The target is a STAS domain protein from Planctomycetia.

Target sequence: MAEVLQLTDDWRGEHYHRDGWLVIQLIPSGDGFADPLGLAEALWGTVADWQPPMMVLDLAQVTFMSSSLMGKLVQLHKRIAMAAGEFHVACLAPHPTEALHACRLHTVIPLFDSVEAAARLGVRS

Starting nanobody, numbered sequentially like the target: QVQLVESGGGLVQAEGSLRLSCLVSGDIFDTNYMGWYRQAPGKQREFVARIYYDGTAYYADSVRGRFTISKDNSKKTLYLQMGSLQPEDTAVYYCRLVSGGSYWGQGTQVTVSS

Predicted starting complex, target first:
Amino acid sequence: MAEVLQLTDDWRGEHYHRDGWLVIQLIPSGDGFADPLGLAEALWGTVADWQPPMMVLDLAQVTFMSSSLMGKLVQLHKRIAMAAGEFHVACLAPHPTEALHACRLHTVIPLFDSVEAAARLGVRS
Amino acid sequence: QVQLVESGGGLVQAEGSLRLSCLVSGDIFDTNYMGWYRQAPGKQREFVARIYYDGTAYYADSVRGRFTISKDNSKKTLYLQMGSLQPEDTAVYYCRLVSGGSYWGQGTQVTVSS
Repeated sequence: MAEVLQLTDDWRGEHYHRDGWLVIQLIPSGDGFADPLGLAEALWGTVADWQPPMMVLDLAQVTFMSSSLMGKLVQLHKRIAMAAGEFHVACLAPHPTEALHACRLHTVIPLFDSVEAAARLGVRS
Repeated sequence: QVQLVESGGGLVQAEGSLRLSCLVSGDIFDTNYMGWYRQAPGKQREFVARIYYDGTAYYADSVRGRFTISKDNSKKTLYLQMGSLQPEDTAVYYCRLVSGGSYWGQGTQVTVSS
């Protein structure tokens, strides 16, 4: 059963566990320009006690990818990577995806079409 | 189709060195990251080292300073240089690649004798 957390003033997170991952669907405030202040720290707090931290961030409800939001994703990626964990992004719409590609963040933050794909640890080849 | 083939494992004496290689076959562009994991008998698979597309590398505390991860994109090969090896490093070492999917090799045995 998914639980909903108030992560920051402008962001809620619907979270649940899947296949050894913490999945969080971000839910911005309804004004379309939710301020990402504090978001990286709040998200880190949800997974910090895991060994290692394993997070899928579901961005299906994110329609605009600001430079500030991208900065928070980078912050989170670095914290998780330093803790030997993994950070995947799922369900990002085409327009916000273009923003990540323009900044080349897709080269270090894996993007997936679905949470199922993002939470898969892999199939031996 | 993507395949990962590890090589370079074997038997080595304590304090010795070994270099593992992982050849990636198939058409892969814009890889996110590659890494090495290991599994000792009776233990869970654990992270060893990871290198991202931009060259940034991360290491487990148990190997920091002794192991170095690197890659050669032109040869599609990932490396793990292992130095100052101890019996506790004995394990099957697995190569992993994440690029739109997650792929594992079959593993290569490393045995460190005292």

All the structures and binding outcomes here come from a model, and none has been measured.

Predicted binding with G100F+G101Q worsens. In the starting design, our first baseline, these two CDR3 glycines only graze the target's F112. With larger side chains in their place, the model cannot dock the binder with confidence. The loop may need glycine's small size or flexibility, though either edit could be responsible.

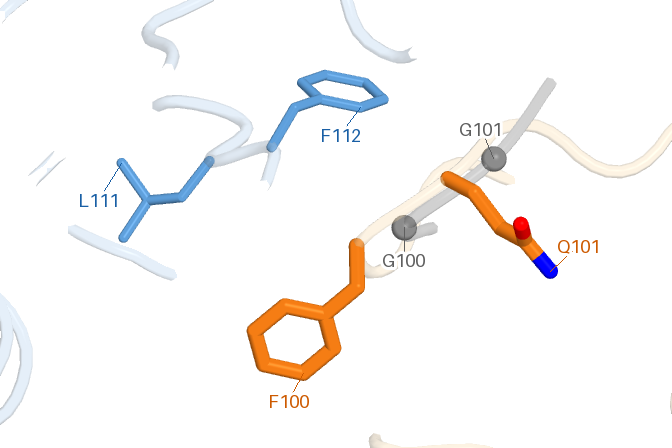
G100F+G101Q near the target's L111 and F112, with old side chains in gray, new ones in orange and target residues in blue. These views use one predicted model apiece and draw its polar contacts as dashes; the text follows the consensus of the predictions, so the two can differ.

If Y52H+Y53Q+D54Y is applied to the binder, binding is predicted to go down. In the baseline's CDR2, Y52 rests against the target's H77, A81 and V108, while Y53 covers target T107 and D54 meets target V108. The variant has no reliable pose. Trading two tyrosines for smaller polar residues and adding bulk next door may disturb too much of this patch.

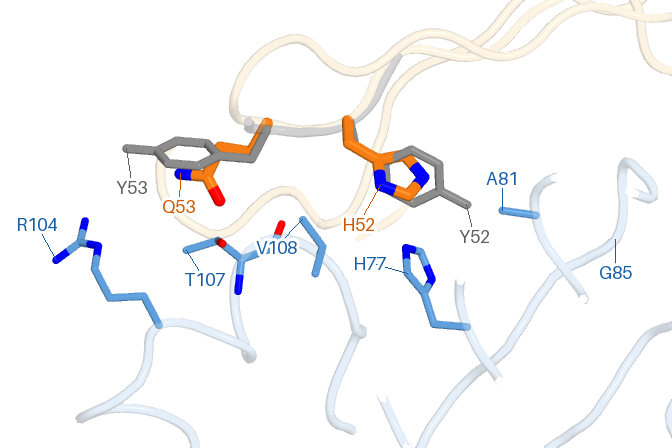
Y52H+Y53Q laid onto the baseline's pose, near the target's H77, A81, T107 and V108.

R50H+V98W — predicted call: worse. The binder's R50 hydrogen-bonds to the backbone of target G85, and its V98 sits against target P110. No convincing complex emerges after the edits. Histidine may be too short to do the arginine's job, or tryptophan too large for the valine's space.

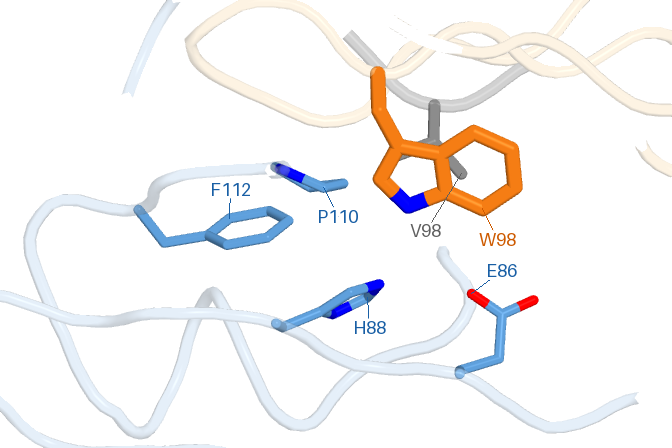
V98W beside the target's E86, H88, P110 and F112.

Predicted binding with N32R+Y33F+G101S worsens. In CDR1, N32 hydrogen-bonds to the backbone of target H106, Y33 bonds to target E86 and H88, and both lean on target P110. Phenylalanine lacks tyrosine's hydroxyl, arginine is much longer than asparagine, and serine stiffens CDR3 at 101. The model finds no dependable pose, so the cause stays open.

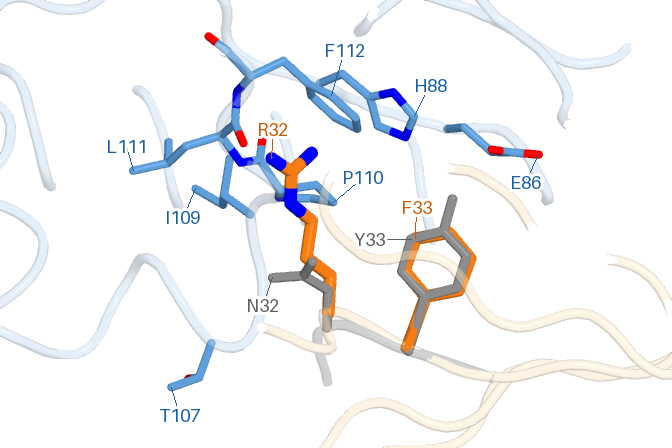
N32R+Y33F laid onto the baseline's pose, near the target's E86, H88, T107 and P110.

If T31V+A57T+S102V is applied to the binder, binding is predicted to go up. The clearest change is in CDR3, where S102 hydrogen-bonded to the backbone of target L121. Valine instead nestles against target L121 and G122 and keeps a main-chain bond to target V123, although the binder's R96 also loses its bond to L121. Position 31 still just brushes target T107, and 57 has no steady partner. Nonpolar packing at 102 is a plausible source of the gain, and all three edits enter the baseline.

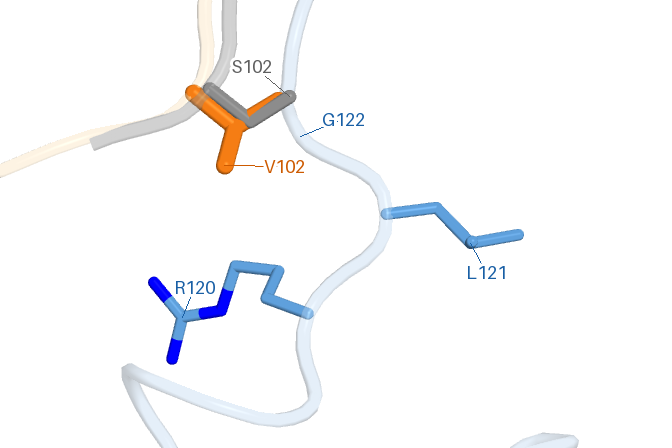
S102V beside the target's R120, L121 and G122.

V31T+Y53G — predicted call: better. Position 31 returns to threonine and stays at the fringe, near target H106 and T107. At 53, the tyrosine that lay against target T107 gives way to a glycine whose backbone hydrogen-bonds to that residue's backbone. Removing the ring probably lets CDR2 draw closer. Both edits are carried forward.

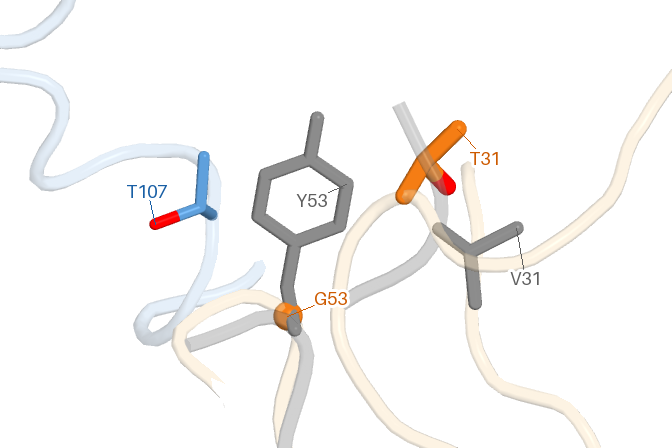
V31T+Y53G beside the target's T107.

Predicted binding with Y33N improves. The tyrosine hydrogen-bonded to target E86 and H88 and packed against E86 and P110, whereas asparagine hardly reaches P110. Its neighbors rearrange: the binder's R50 now lies against E86, N32 moves from target H106 and P110 to T107, and Y52 lets go of target A81. The contacts alone don't explain the gain, though the smaller residue may leave R50 more room beside the acidic E86. Y33N joins the baseline.

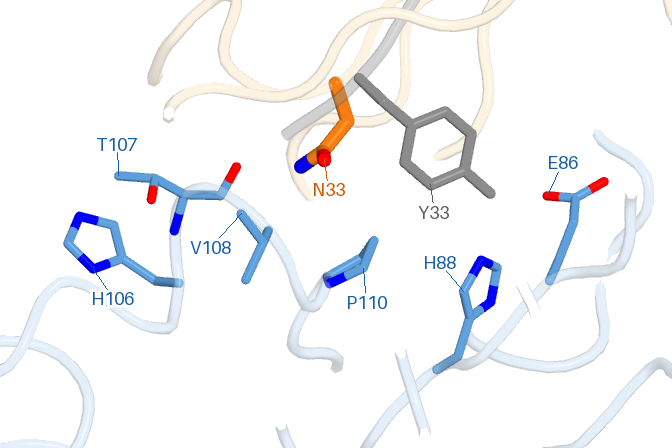
Y33N near the target's E86, H88, T107 and P110.

If D54N+R96Y+G100M is applied to the binder, binding is predicted to go down sharply. Position 54 still meets target V108, position 100 still skims target F112, and the binder's N32 regains its contacts with target H106 and P110. The conspicuous loss is the salt bridge from R96 to target E86, which a neutral tyrosine cannot replace. That is the likeliest cause, although the other edits may contribute.

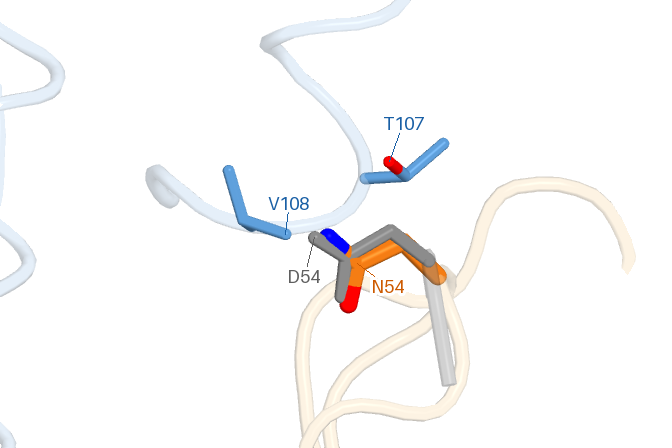
D54N beside the target's T107 and V108.

N33E+Y52R — predicted call: much worse. The baseline's N33 lightly touches target P110 and its Y52 lies against target H77 and V108, but the variant cannot be placed with confidence. Glutamate at 33 could bring a negative charge near target E86, while arginine at 52 replaces a flat ring with a flexible, charged chain. Either could be costly.

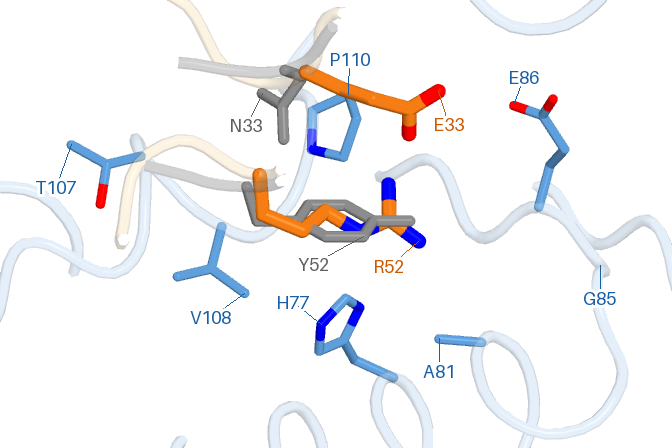
N33E+Y52R near the target's H77, A81, E86, V108 and P110.

Predicted binding with Y52L+G100S+Y103L worsens considerably, and no trustworthy pose remains. Leucine keeps position 52 hydrophobic but lacks the ring that met target H77 and V108. Serine removes the glycine near target F112. Since Y103 had no steady contact to lose, suspicion falls more on the other two edits.

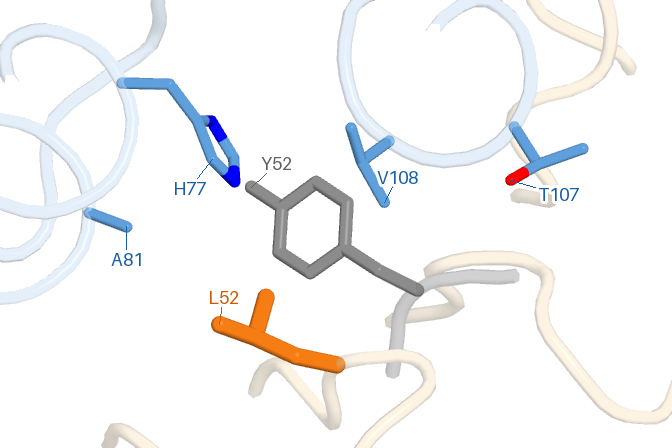
Y52L beside the target's H77, A81, T107 and V108.

If Y52G+G101N+Y103H is applied to the binder, binding is predicted to go down. The binder docks in a different pose, with position 52 off target H77 and V108 and only faintly touching A81, M82 and A84. N101 loses the glycine's slight contact with target F112, and 103 remains unengaged. This suggests that the tyrosine at 52 helps set the binder's orientation.

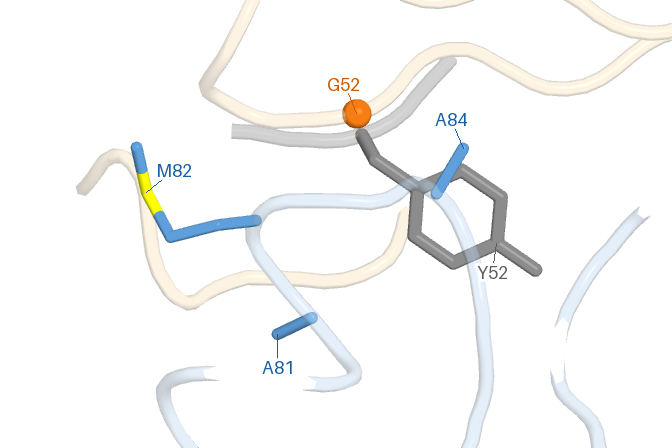
Y52G near the target's A81, M82 and A84, with the old binder laid onto the new pose.

D30N+N33Y+G53L — predicted call: worse. The restored Y33 recovers its hydrogen bonds to target E86 and H88, and the binder's N32 swings back to target H106 and P110, but R50 no longer packs against E86. Leucine at 53 exchanges the backbone bond to target T107 for side-chain packing. Position 30 stays out of contact, while the binder's Q3 picks up target S125. The result agrees with the earlier gains from small residues at 33 and 53, and shows that extra contacts need not help.

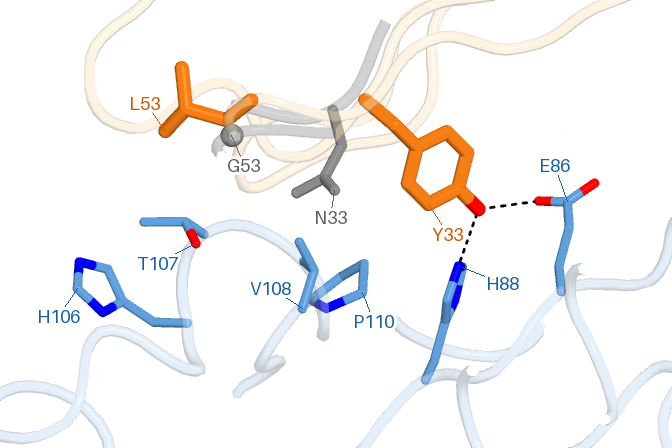
N33Y+G53L near the target's E86, H88, T107 and P110.

Predicted binding with F29R+G53S+Y58L worsens markedly. In the baseline, F29 grazes target H101, G53 makes its backbone bond to target T107, and Y58 covers target A81 and M82. The edits remove two aromatic rings and add a side chain where the backbones meet. With no credible pose to inspect, none can be singled out.

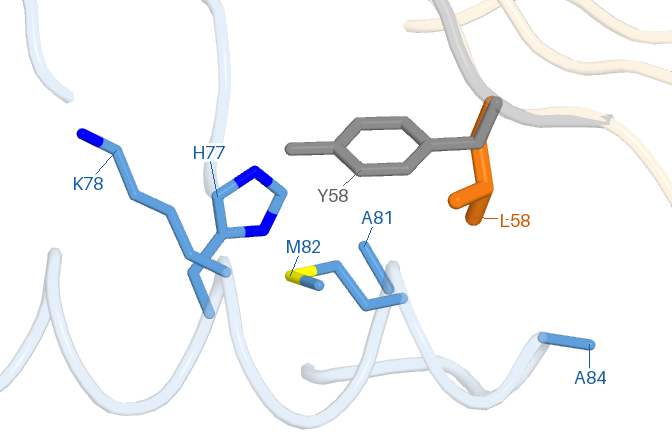
Y58L laid onto the baseline's pose, near the target's K78, A81, M82 and A84.

If G100V+V102Q is applied to the binder, binding is predicted to go down. Glutamine at 102 gives up valine's packing on target L121 and G122, but meets F112 and hydrogen-bonds to the target backbone at A117, A118, R120 and V123. The binder's Q3 and Y52 also gain contacts, with target S125 and A81, while V100 stays marginal to F112. These contacts don't explain the drop. Burying a polar amide may cost more than it returns, or a branched residue at 100 may strain the loop.

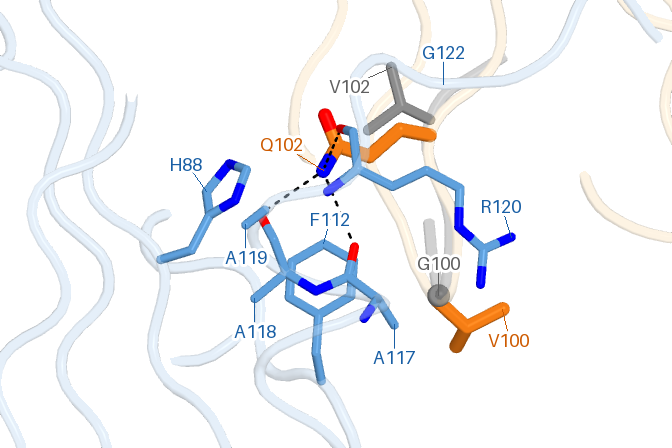
G100V+V102Q near the target's F112, A117, A118, R120 and G122.

Y52R+V102I — predicted call: much worse. Isoleucine is only one carbon larger than the valine lying against target L121 and G122, whereas arginine again removes the ring from target H77 and V108. The model settles on no firm pose. Given the earlier losses involving 52, Y52R is the stronger suspect, but isoleucine is not cleared.

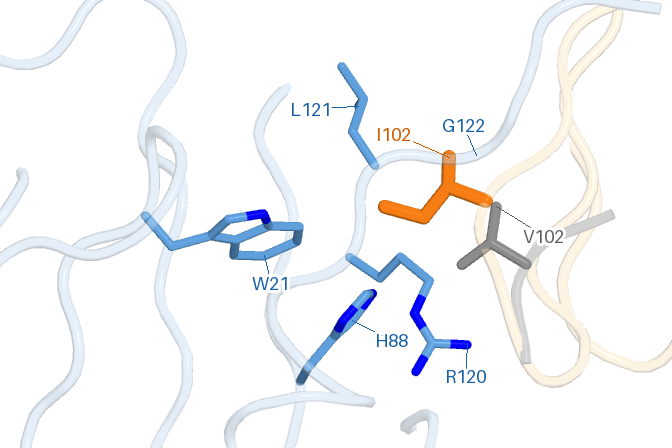
V102I near the target's H88, R120, L121 and G122.

Predicted binding with D54R+Y58H+Y103L improves greatly, and the pose shifts. Histidine at 58 keeps tyrosine's packing on target A81 and M82 and adds a hydrogen bond to the backbone of A81. R54 leaves target V108, and L103 has no steady partner. The binder's N33 now packs against V108 and bonds to its backbone, and framework Y37 settles against target E86. In exchange, G53 loses its bond to target T107, R50 its packing on E86, and V102 its packing on L121.

In this pose, the binder's G100 makes backbone bonds to target H106 and L111, and its D30 forms a salt bridge with target R104. The gain may therefore reflect a better fit across the whole interface, and no single edit can take the credit. All three enter the baseline.

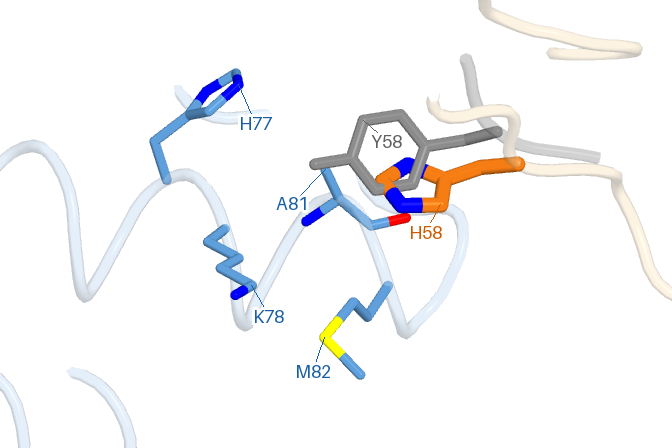
Y58H beside the target's H77, K78, A81 and M82.

If G100R is applied to the binder, binding is predicted to go down steeply. The glycine's backbone bonds to target H106 and L111 disappear, and arginine finds no stable contact in return. The binder's R50 also loses its hydrogen bond and packing with target A81. This lone edit suggests that the close backbone approach at 100 cannot accommodate a long, charged side chain.

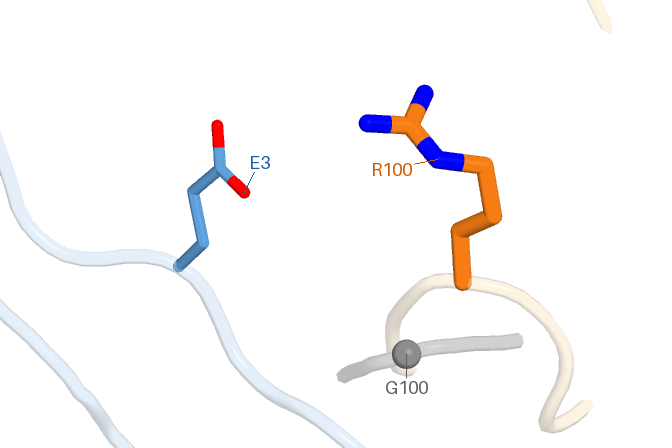
G100R with the target's E3, the old binder laid onto the new pose.

S99L+G100A — predicted call: much worse. Alanine keeps the backbone bonds to target H106 and L111, and leucine at 99, like serine before it, only skims H106, now along with T107. The losses lie elsewhere, as the binder's Y37 comes off target L121 and R50 comes off target A81. Added bulk in CDR3 may tilt the binder, though either edit could be doing it.

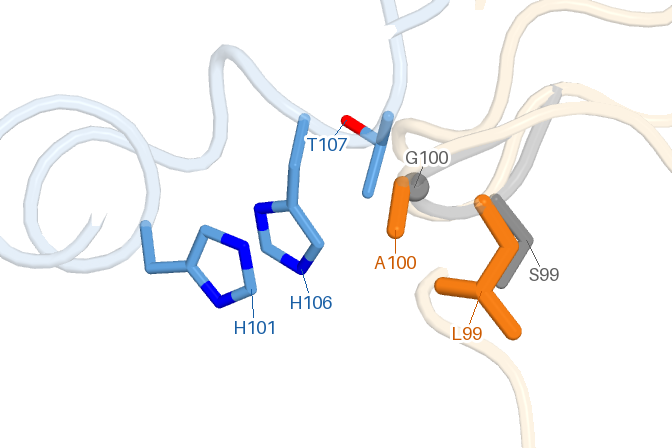
S99L+G100A near the target's H101, H106 and T107.

Predicted binding with D30W+N32T+H58Q worsens substantially. Tryptophan cannot keep D30's salt bridge to target R104, threonine alters the residue that hydrogen-bonds to target T107, and glutamine removes the ring lying on target A81 and M82. The variant has no reliable pose, so the loss cannot be divided among the three.

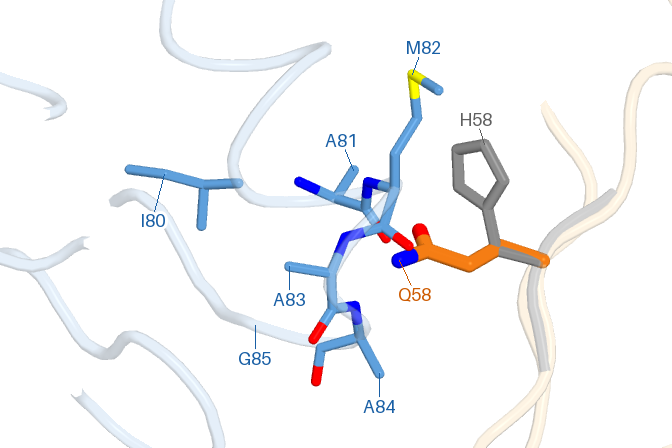
H58Q laid onto the baseline's pose, near the target's A81, M82 and A84.

The best design overall is the baseline set by D54R+Y58H+Y103L. It carries Y33N+Y53G+D54R+A57T+Y58H+S102V+Y103L relative to the start, has a confidently modelled interface, and is predicted to bind far better.

Final sequence: QVQLVESGGGLVQAEGSLRLSCLVSGDIFDTNNMGWYRQAPGKQREFVARIYGRGTTHYADSVRGRFTISKDNSKKTLYLQMGSLQPEDTAVYYCRLVSGGVLWGQGTQVTVSS

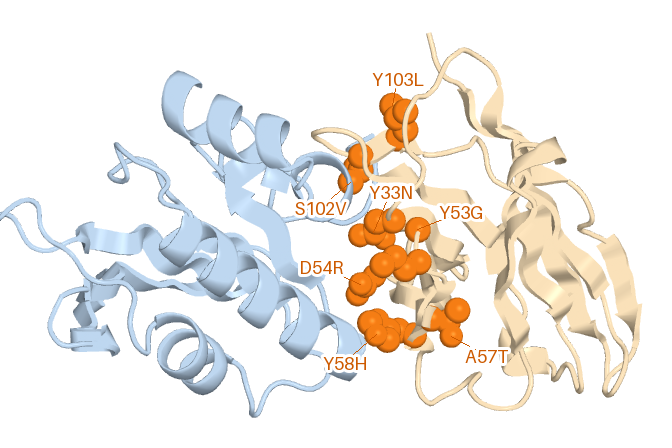
The whole final complex, with the target in pale blue, the binder in pale orange and the side chains that differ from the start as orange spheres.

For this target, the predictions favor a binder that pairs up its exposed charges. Target E86 takes salt bridges from the binder's R50 and R96 and a hydrogen bond from Y37, while target R104 meets the acidic D30, with F29 alongside. Along the target's helix, they favor rings that can also hydrogen-bond: tyrosine at 52 against H77, and histidine at 58 against A81 and M82. Nonpolar contacts complete the interface, with the binder's V98 on target T107, V108 and P110, V102 on P110 and F112, F47 on A84, and W104 on L121 and G122.

Near the target's stretch from H106 to L111, the predictions favor small binder residues that let the chains come close: asparagine at 32 and 33, and glycine at 53 and 100. They argue against a bulky ring at 33, against losing the positive charge at 96, and against replacing Y52 or G100, where every variant tried fares worse. Only Y33N and G100R are tested alone, so the other preferences are inferences from grouped edits and modelled contacts.